User: The target is a Cro/Cl family transcriptional regulator from Burkholderiales: MKKSEAINILGGNISAAAKAIGVSYQAVAKWPDPLSPRIVDRVIAAQARMMRSSRRKPTLKEPTHA

The starting binder is a nanobody: EVQLVESGGGLVQAGGSLRLSCAASGFTISSHIMGWYRQAPGKQRVVVASIILGVYTEYSNSVKGRFTISRDNAKNTVYLQMNSLKPEDTAVYYCAKEIYYFRDGRIVRDTYWGQGTQVTVSS

This is the structural model for those sequences.
């Protein structure tokens, strides 16, 4: 996984990605490219947490593209 | 342009099997949460299976042990194998591309939908 791809997945900027993972801005800024397997696992875990939380709150608005 | 094209729906007797396909273009399926949702007439669209970044799978309780989500990264395609079908599984099945991220202290969800494929399970 490329660093830029993971940052896009986590909100499109380093600050949003840091918040999603629970690390500092500087930690994300120093991520290797491509990402290490440990960092990829953290990206997967963050997406899973956000998915489960969002599904527990079905009133969240979502954009529709088609 | 993001496109999701479902196929493989049809009419099947109870106890039968179907395999749905979702061909994706404009993005890489392993970079997103891919999901299968279904919508029965007059009901809300609900998730039945998810595959998170091409690796981790989750299922609704109503389909666990009967349905299997999988993917083929070379074909950029997600599958739903549906076994032991019941009349209650009758619905339009939708493939979805999903991203979840934080913005201003809350979770934002972006979802792109396919056109859907009809599955009809007769008793």
């Amino acid at each position: 996984m490329k660093k830029s791809e993971a940052i896009n997945i986590l909100g499109g900027n380093i600050s949003a990605a840091a918040k999603a993972i629970g690390v500092s801005y500087q930690a994300v800024a120093k991520w290797p490219d491509p990402l290490s397997p440990r960092i990829v696992d953290r990206v997967i875990a963050a997406q899973a947490r956000m998915m489960r939380s969002s599904r527990r709150k079905p009133t969240l608005k979502e954009p529709t593209h088609a | 342009e993001v496109q999701l094209v479902e196929s493989g729906g049809g009419l099947v007797q109870a106890g039968g099997s179907l395999r749905l396909s979702c061909a994706a273009s404009g993005f890489t399926i392993s970079s997103h949460i891919m999901g299968w949702y279904r919508q029965a007439p007059g009901k809300q669209r609900v998730v039945v299976a998810s595959i998170i970044l091409g690796v981790y799978t989750e299922y609704s309780n109503s389909v666990k042990g009967r349905f299997t989500i999988s993917r083929d990264n070379a074909k950029n395609t997600v599958y739903l194998q549906m076994n032991s079908l019941k009349p209650e599984d009758t619905a339009v099945y939708y493939c979805a591309k999903e991203i979840y991220y934080f913005r201003d202290g809350r979770i934002v969800r972006d979802t792109y939908w396919g056109q859907g494929t009809q599955v009809t399970v007769s008793s």

Where does it sit?

Advisor: It lies mainly along the target's helix carrying I44, Q47, M51 and R55, and also reaches E5 and I9 near the target's N terminus. Numbering is sequential along each chain, with no antibody scheme. All structures and binding changes here are computed, not measured.

User: How does the binder substitution D110→L affect recognition of the target?

Advisor: D110, in CDR3, has no stable target contact. Predicted recognition is essentially the same. Leucine finds no partner either, although the binder shifts, gaining contacts with target I9 and losing one with I44. The starting sequence remains the working design.

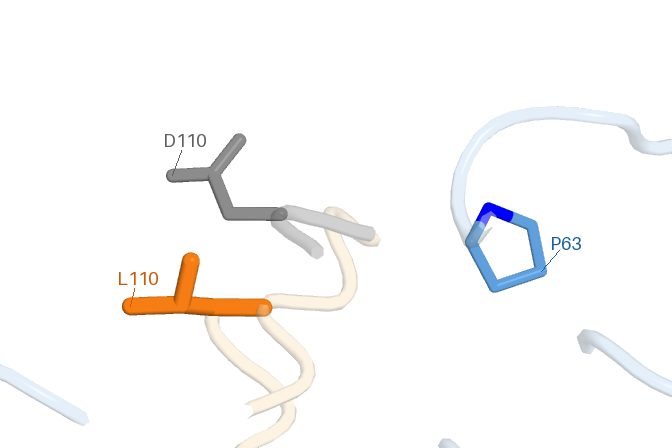
D110→L near target P63, with the old side chain gray, the new one orange and target residues blue. Each close-up shows one of several predicted models, with close polar atoms joined by dashes; only those that persist from model to model count as bonds in the text.

User: Does the Y112→E mutant represent an improvement?

Advisor: Y112, in CDR3, rests against target H65. Predicted binding is neither better nor worse, so the substitution is not kept. Glutamate gives up that contact, which suggests it contributes little.

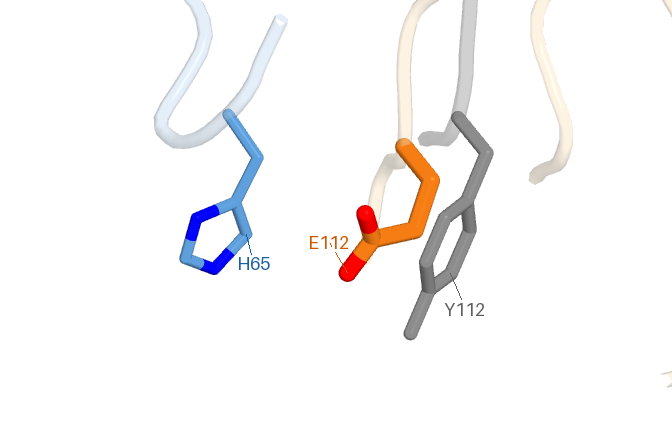
Y112→E beside target H65.

User: Does Y100→M improve predicted binding, or is it a liability?

Advisor: Y100, in CDR3, makes a backbone hydrogen bond with target Q47 and lies against M50, M51 and S54. The substitution is a predicted liability. No reliable pose emerges, but a flexible methionine plausibly replaces neither the ring's broad surface nor its polar group.

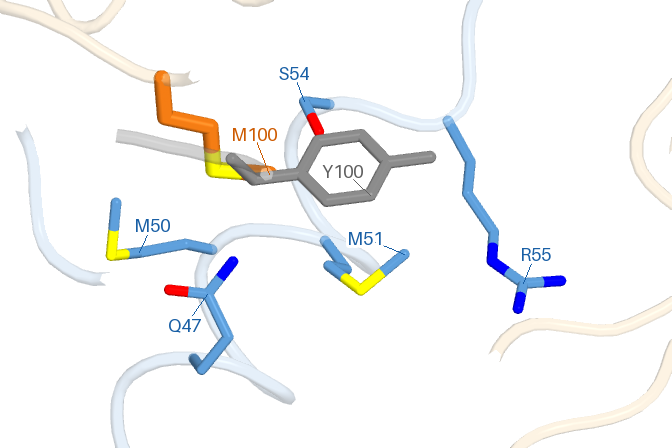
Y100→M among target Q47, M50, M51 and S54.

User: Claim: the mutant with S31→D, I52→V and E98→D is predicted to bind better than the working design. Agree or disagree?

Advisor: S31 in CDR1 hydrogen-bonds to target E5, I52 in CDR2 touches target A48 and M51, and E98 in CDR3 forms a salt bridge with target R55. I disagree; it is predicted to bind worse. Its placement is uncertain. Repulsion from E5, reduced packing or a shorter reach toward R55 could each contribute.

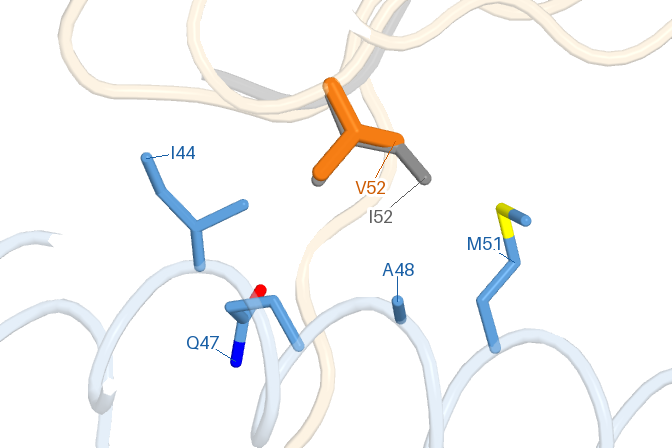
I52→V, overlaid on the working design's pose, near target A48 and M51.

User: After E98→W alone, is binding expected to go down?

Advisor: This removes the acid paired with target R55. Yes, predicted binding goes down. The mutant has no dependable pose, but tryptophan is bulky and uncharged, so crowding and loss of the salt bridge are likely causes.

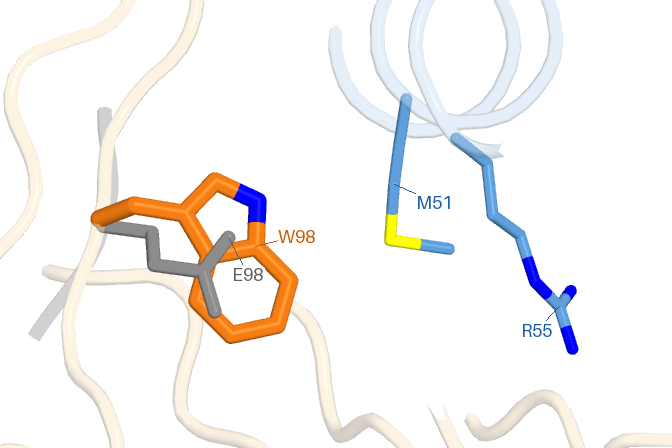
E98→W near target M51 and R55.

User: With Y100→W, F102→L and R109→A, is the binder expected to become less sticky?

Advisor: All three are in CDR3. Y100 engages target Q47, M50, M51 and S54, F102 touches target K19, A20 and M50, and R109 only grazes target S54 and K61. No, it is predicted to become far stickier, and this is now the working design.

W100 keeps the tyrosine's contacts and adds packing against Q47. L102 sits against target L10 and M50, its backbone hydrogen-bonding to that of target I9, while A109 has no lasting contact. The pose shifts: binder L53 gains target D41, binder Y101 gains I9, and binder V55 leaves I44. The loop may fit better around I9 and L10, but no single substitution can take the credit.

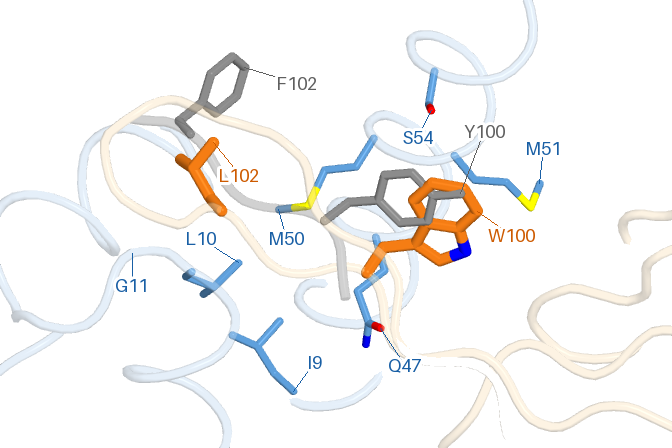
Y100→W and F102→L with target I9, L10, Q47, M50 and M51.

User: What do Y56→E, I99→S and Y101→M together do to recognition?

Advisor: Y56 in CDR2 brushes target R52. In CDR3, I99 touches target I9, and Y101 touches both N8 and I9. Recognition is predicted to suffer. E56 gains a salt bridge with R52, but S99 leaves I9 and only skims target Q47, and M101 retains just I9. The lost packing may outweigh the new charge pair.

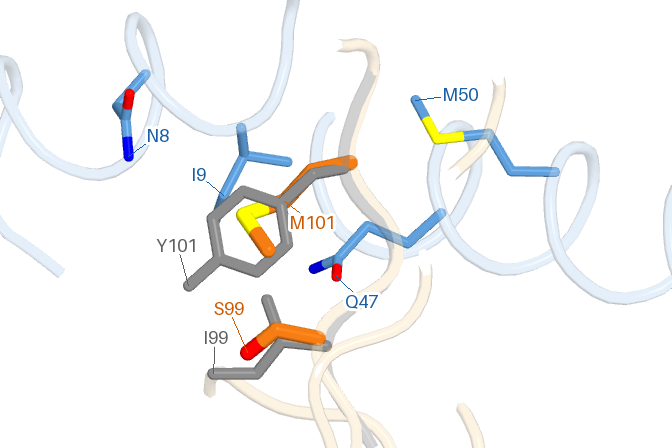
Y101→M and I99→S near target N8, I9 and Q47.

User: Is L53→F an improvement?

Advisor: L53, in CDR2, lies against target D41 and I44. No, the prediction is a regression. Phenylalanine keeps both contacts and adds target A45, so the contacts alone do not explain the loss.

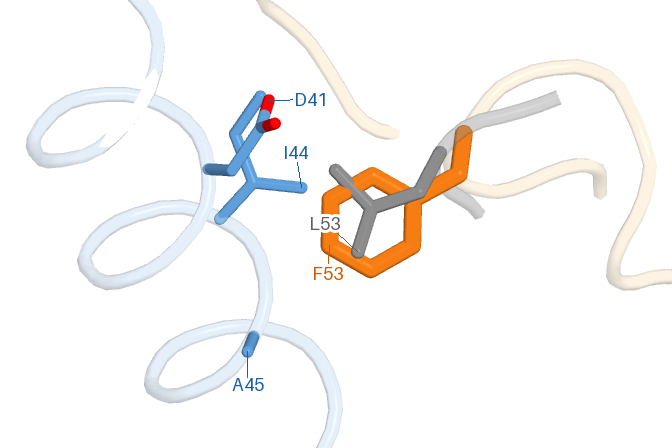
L53→F beside target D41, I44 and A45.

User: Do I99→T, W100→Y and I107→V help, or are they a liability?

Advisor: Within CDR3, I99 touches target I9, W100 engages Q47, M50, M51 and S54 of the target, and I107 touches M50. Together the substitutions are a predicted liability. T99 and V107 keep their partners, while Y100 keeps the hydrogen bond but packs against only M50 and M51. Three smaller side chains probably bury less surface, though their effects cannot be separated.

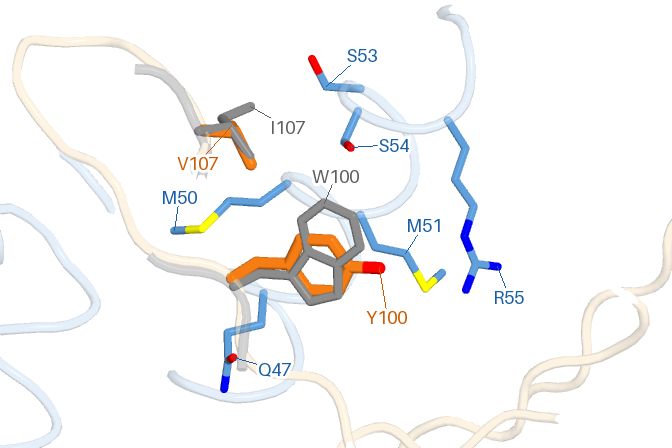
W100→Y and I107→V near target Q47, M50, M51 and S54.

User: Claim: S31→I, E58→A and W100→M are expected to make a better binder. Do you agree?

Advisor: S31 now only grazes target M1, V40 and I44. E58, in CDR2, forms a salt bridge with target R52, and W100 covers the patch around target Q47 and M50. I disagree; predicted binding is far worse.

In a shifted pose, I31 gains target M1, E5, I9 and a backbone hydrogen bond with Q47. However, A58 loses R52, and M100 retains only M50 and M51. The new contacts apparently cannot make up for those lost.

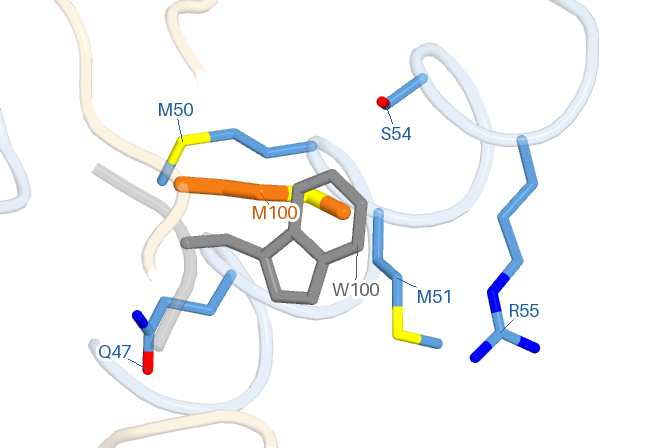
W100→M among target Q47, M50, M51 and S54.

User: Does computed binding drop after E58→I alone?

Advisor: E58 both lies against target R52 and pairs with its charge. Yes, predicted binding drops sharply. The binder adopts a different pose, with I58 against target I44, Q47, A48 and M51. This suggests the salt bridge helps set the binder's orientation, which nonpolar contacts do less specifically.

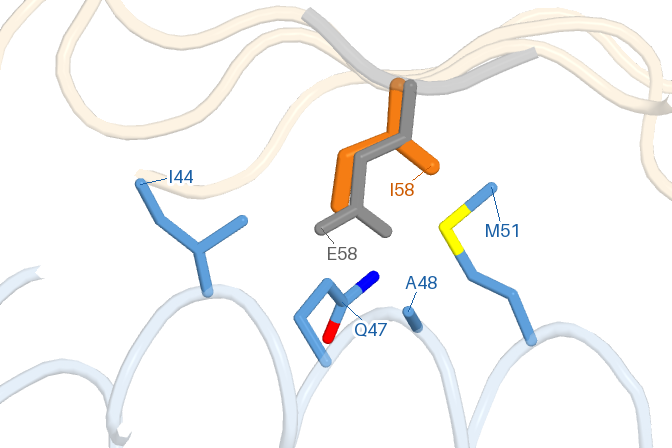
E58→I near target I44, Q47, A48 and M51, with the earlier binder overlaid on the new pose.

User: Is I33→V expected to make the binder less sticky?

Advisor: I33, in CDR1, nestles against target Q47, A48 and M51. Yes, it is predicted to be far less sticky. Valine loses A48 and scarcely reaches the other two. It is only one carbon smaller, so this spot seems to demand a close fit.

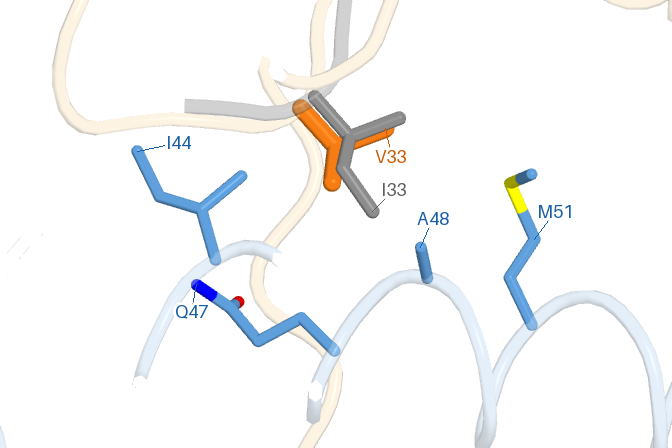
I33→V beside target Q47, A48 and M51.

User: What is the effect of Y101→R on recognition?

Advisor: Y101 rests against target N8 and I9. Predicted recognition improves, and this mutant becomes the working design. Arginine keeps the I9 contact and hydrogen-bonds to N8. Its long stem and polar tip probably suit this pairing of a nonpolar side chain and an amide.

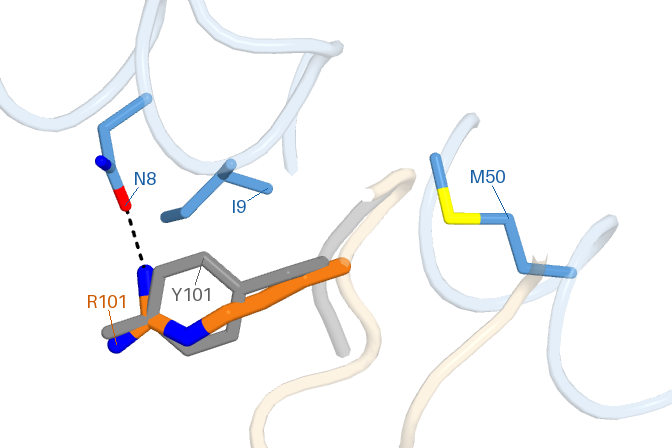
Y101→R with target N8, I9 and M50.

User: Does combining I33→A, W100→F and A109→R bring an improvement?

Advisor: I33 touches target Q47, A48 and M51, W100 hydrogen-bonds and packs around Q47, and A109 has no stable partner. No, a large regression is predicted, without a trustworthy pose. Since even valine is costly at position 33, alanine is a likely contributor, though the other substitutions may matter too.

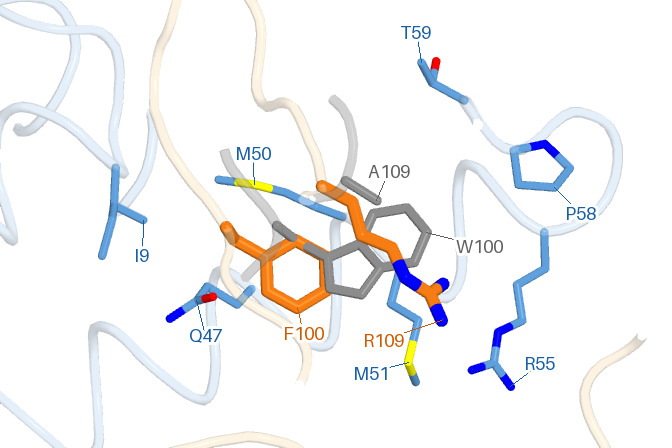
W100→F and A109→R, overlaid on the working design's pose, with target Q47, M50, M51, P58 and T59.

User: Are L53→K, E58→M and D110→W a benefit or a liability?

Advisor: L53 touches target D41 and I44, E58 pairs with target R52, and D110 has no lasting contact. They are a severe predicted liability. The mutant cannot be placed reliably, but the result fits the other losses seen when position 58 gives up its charge.

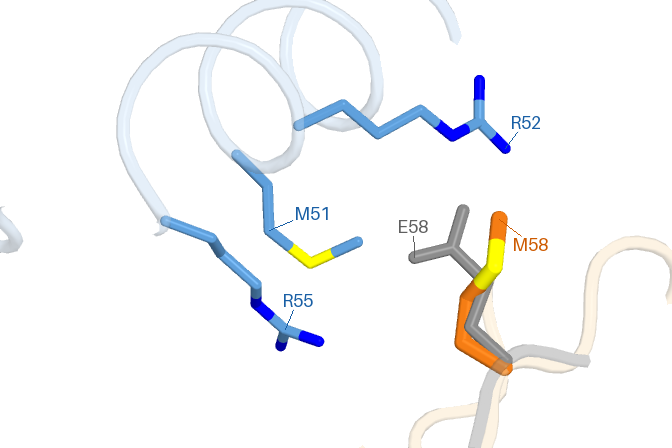
E58→M, overlaid on the working design's pose, near target M51, R52 and R55.

User: Claim: the mutant with W100→Y, A109→P and Y112→R is expected to beat the working design. Agree or disagree?

Advisor: W100 engages target Q47, M50, M51 and S54, while neither A109 nor Y112 now holds a target contact. I agree; it is predicted to bind better and becomes the working design.

Y100 keeps the Q47 hydrogen bond and the other three partners, P109 brushes S54, and R112 has no stable contact. Elsewhere, binder R103 gains hydrogen bonds to the backbone and side chain of target N8, and binder S31 settles against target M1, though binder R101 leaves I9. Proline might stiffen CDR3 in a useful shape, but no mutant isolates it.

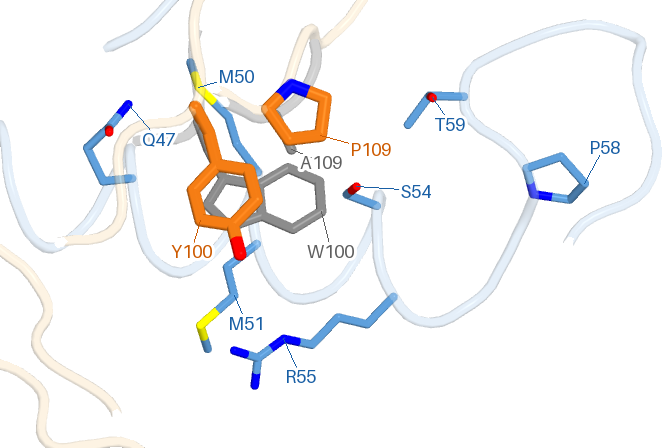
W100→Y and A109→P near target Q47, M50, M51 and S54.

User: After E58→D, Y100→F and R103→N, does computed binding fall?

Advisor: E58 pairs with target R52, Y100 hydrogen-bonds to target Q47, and R103, in CDR3, holds target N8. Yes, predicted binding falls steeply. D58 keeps the salt bridge, but F100 loses Q47 and S54 on the target, and N103 loses N8. As the pose shifts, binder R101 also releases N8. The missing hydrogen bonds are a plausible joint cause.

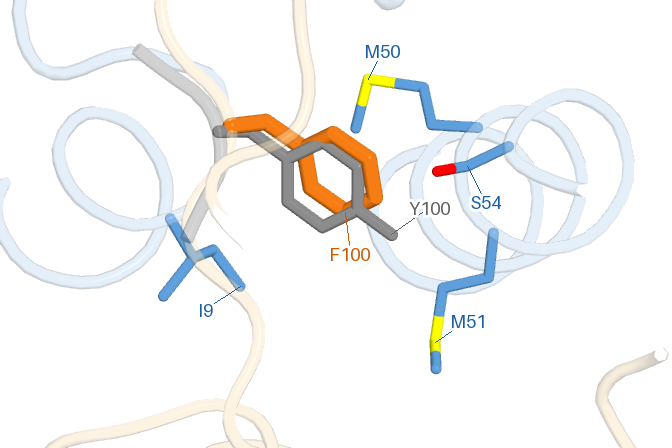
Y100→F near target I9, M50, M51 and S54, with the earlier binder overlaid on the new pose.

User: With S50→W, is the binder expected to be less sticky?

Advisor: S50, in CDR2, hydrogen-bonds to target R55. No, it is predicted to be about equally sticky, so serine stays. Tryptophan lies against target M51 and R55, while the hydrogen bond and the contact between binder framework residue V47 and R55 disappear. Gains and losses seem to cancel.

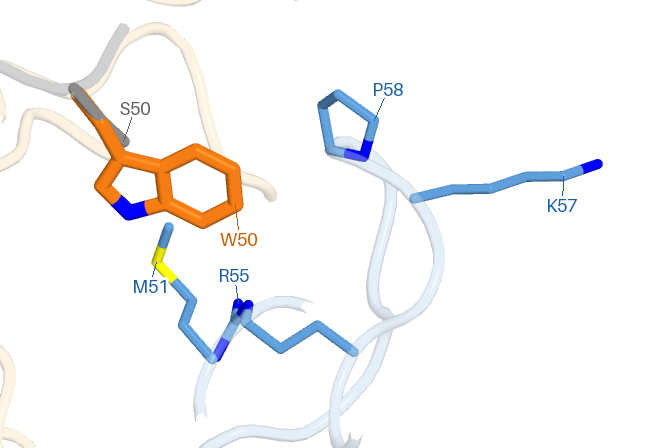
S50→W beside target M51 and R55.

User: Which design is best overall?

Advisor: The one carrying Y101→R, F102→L, R109→P and Y112→R relative to the start, with position 100 back at tyrosine. Its interface is modelled with confidence, and its predicted binding is far better than the starting binder's.

Its sequence is: EVQLVESGGGLVQAGGSLRLSCAASGFTISSHIMGWYRQAPGKQRVVVASIILGVYTEYSNSVKGRFTISRDNAKNTVYLQMNSLKPEDTAVYYCAKEIYRLRDGRIVPDTRWGQGTQVTVSS

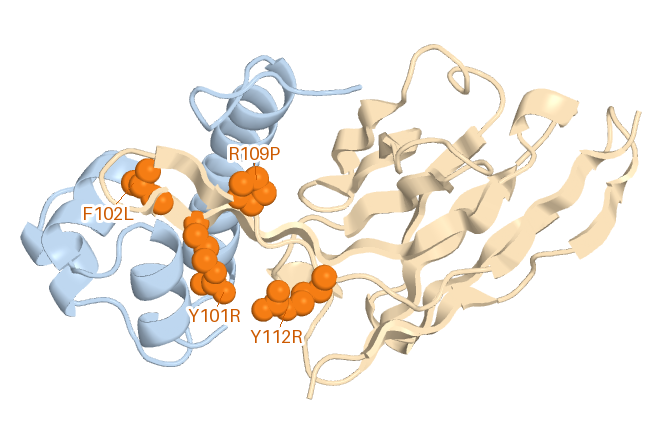
The whole final complex, with the target pale blue, the binder pale orange and side chains that differ from the start as orange spheres.

User: What does this target want from a binder?

Advisor: The predictions favor close nonpolar packing along the target helix from I44 to M51, supplied by binder I33, I52, L53 and I107, with isoleucine at 33 especially important. At binder position 100 they favor an aromatic side chain that can donate a hydrogen bond, tyrosine or tryptophan. Glutamates at binder positions 58 and 98 complement target R52 and R55.

Around target N8, I9 and L10, they favor a CDR3 with nonpolar I99 and L102 and hydrogen-bonding arginines at 101 and 103, although only R101 is tested alone. Binder positions 50, 110 and 112 tolerate the single substitutions tried.

The predictions argue against shrinking I33, removing either glutamate's charge, or placing methionine at 100 or phenylalanine at 53. Extra contacts alone are no assurance of better predicted binding.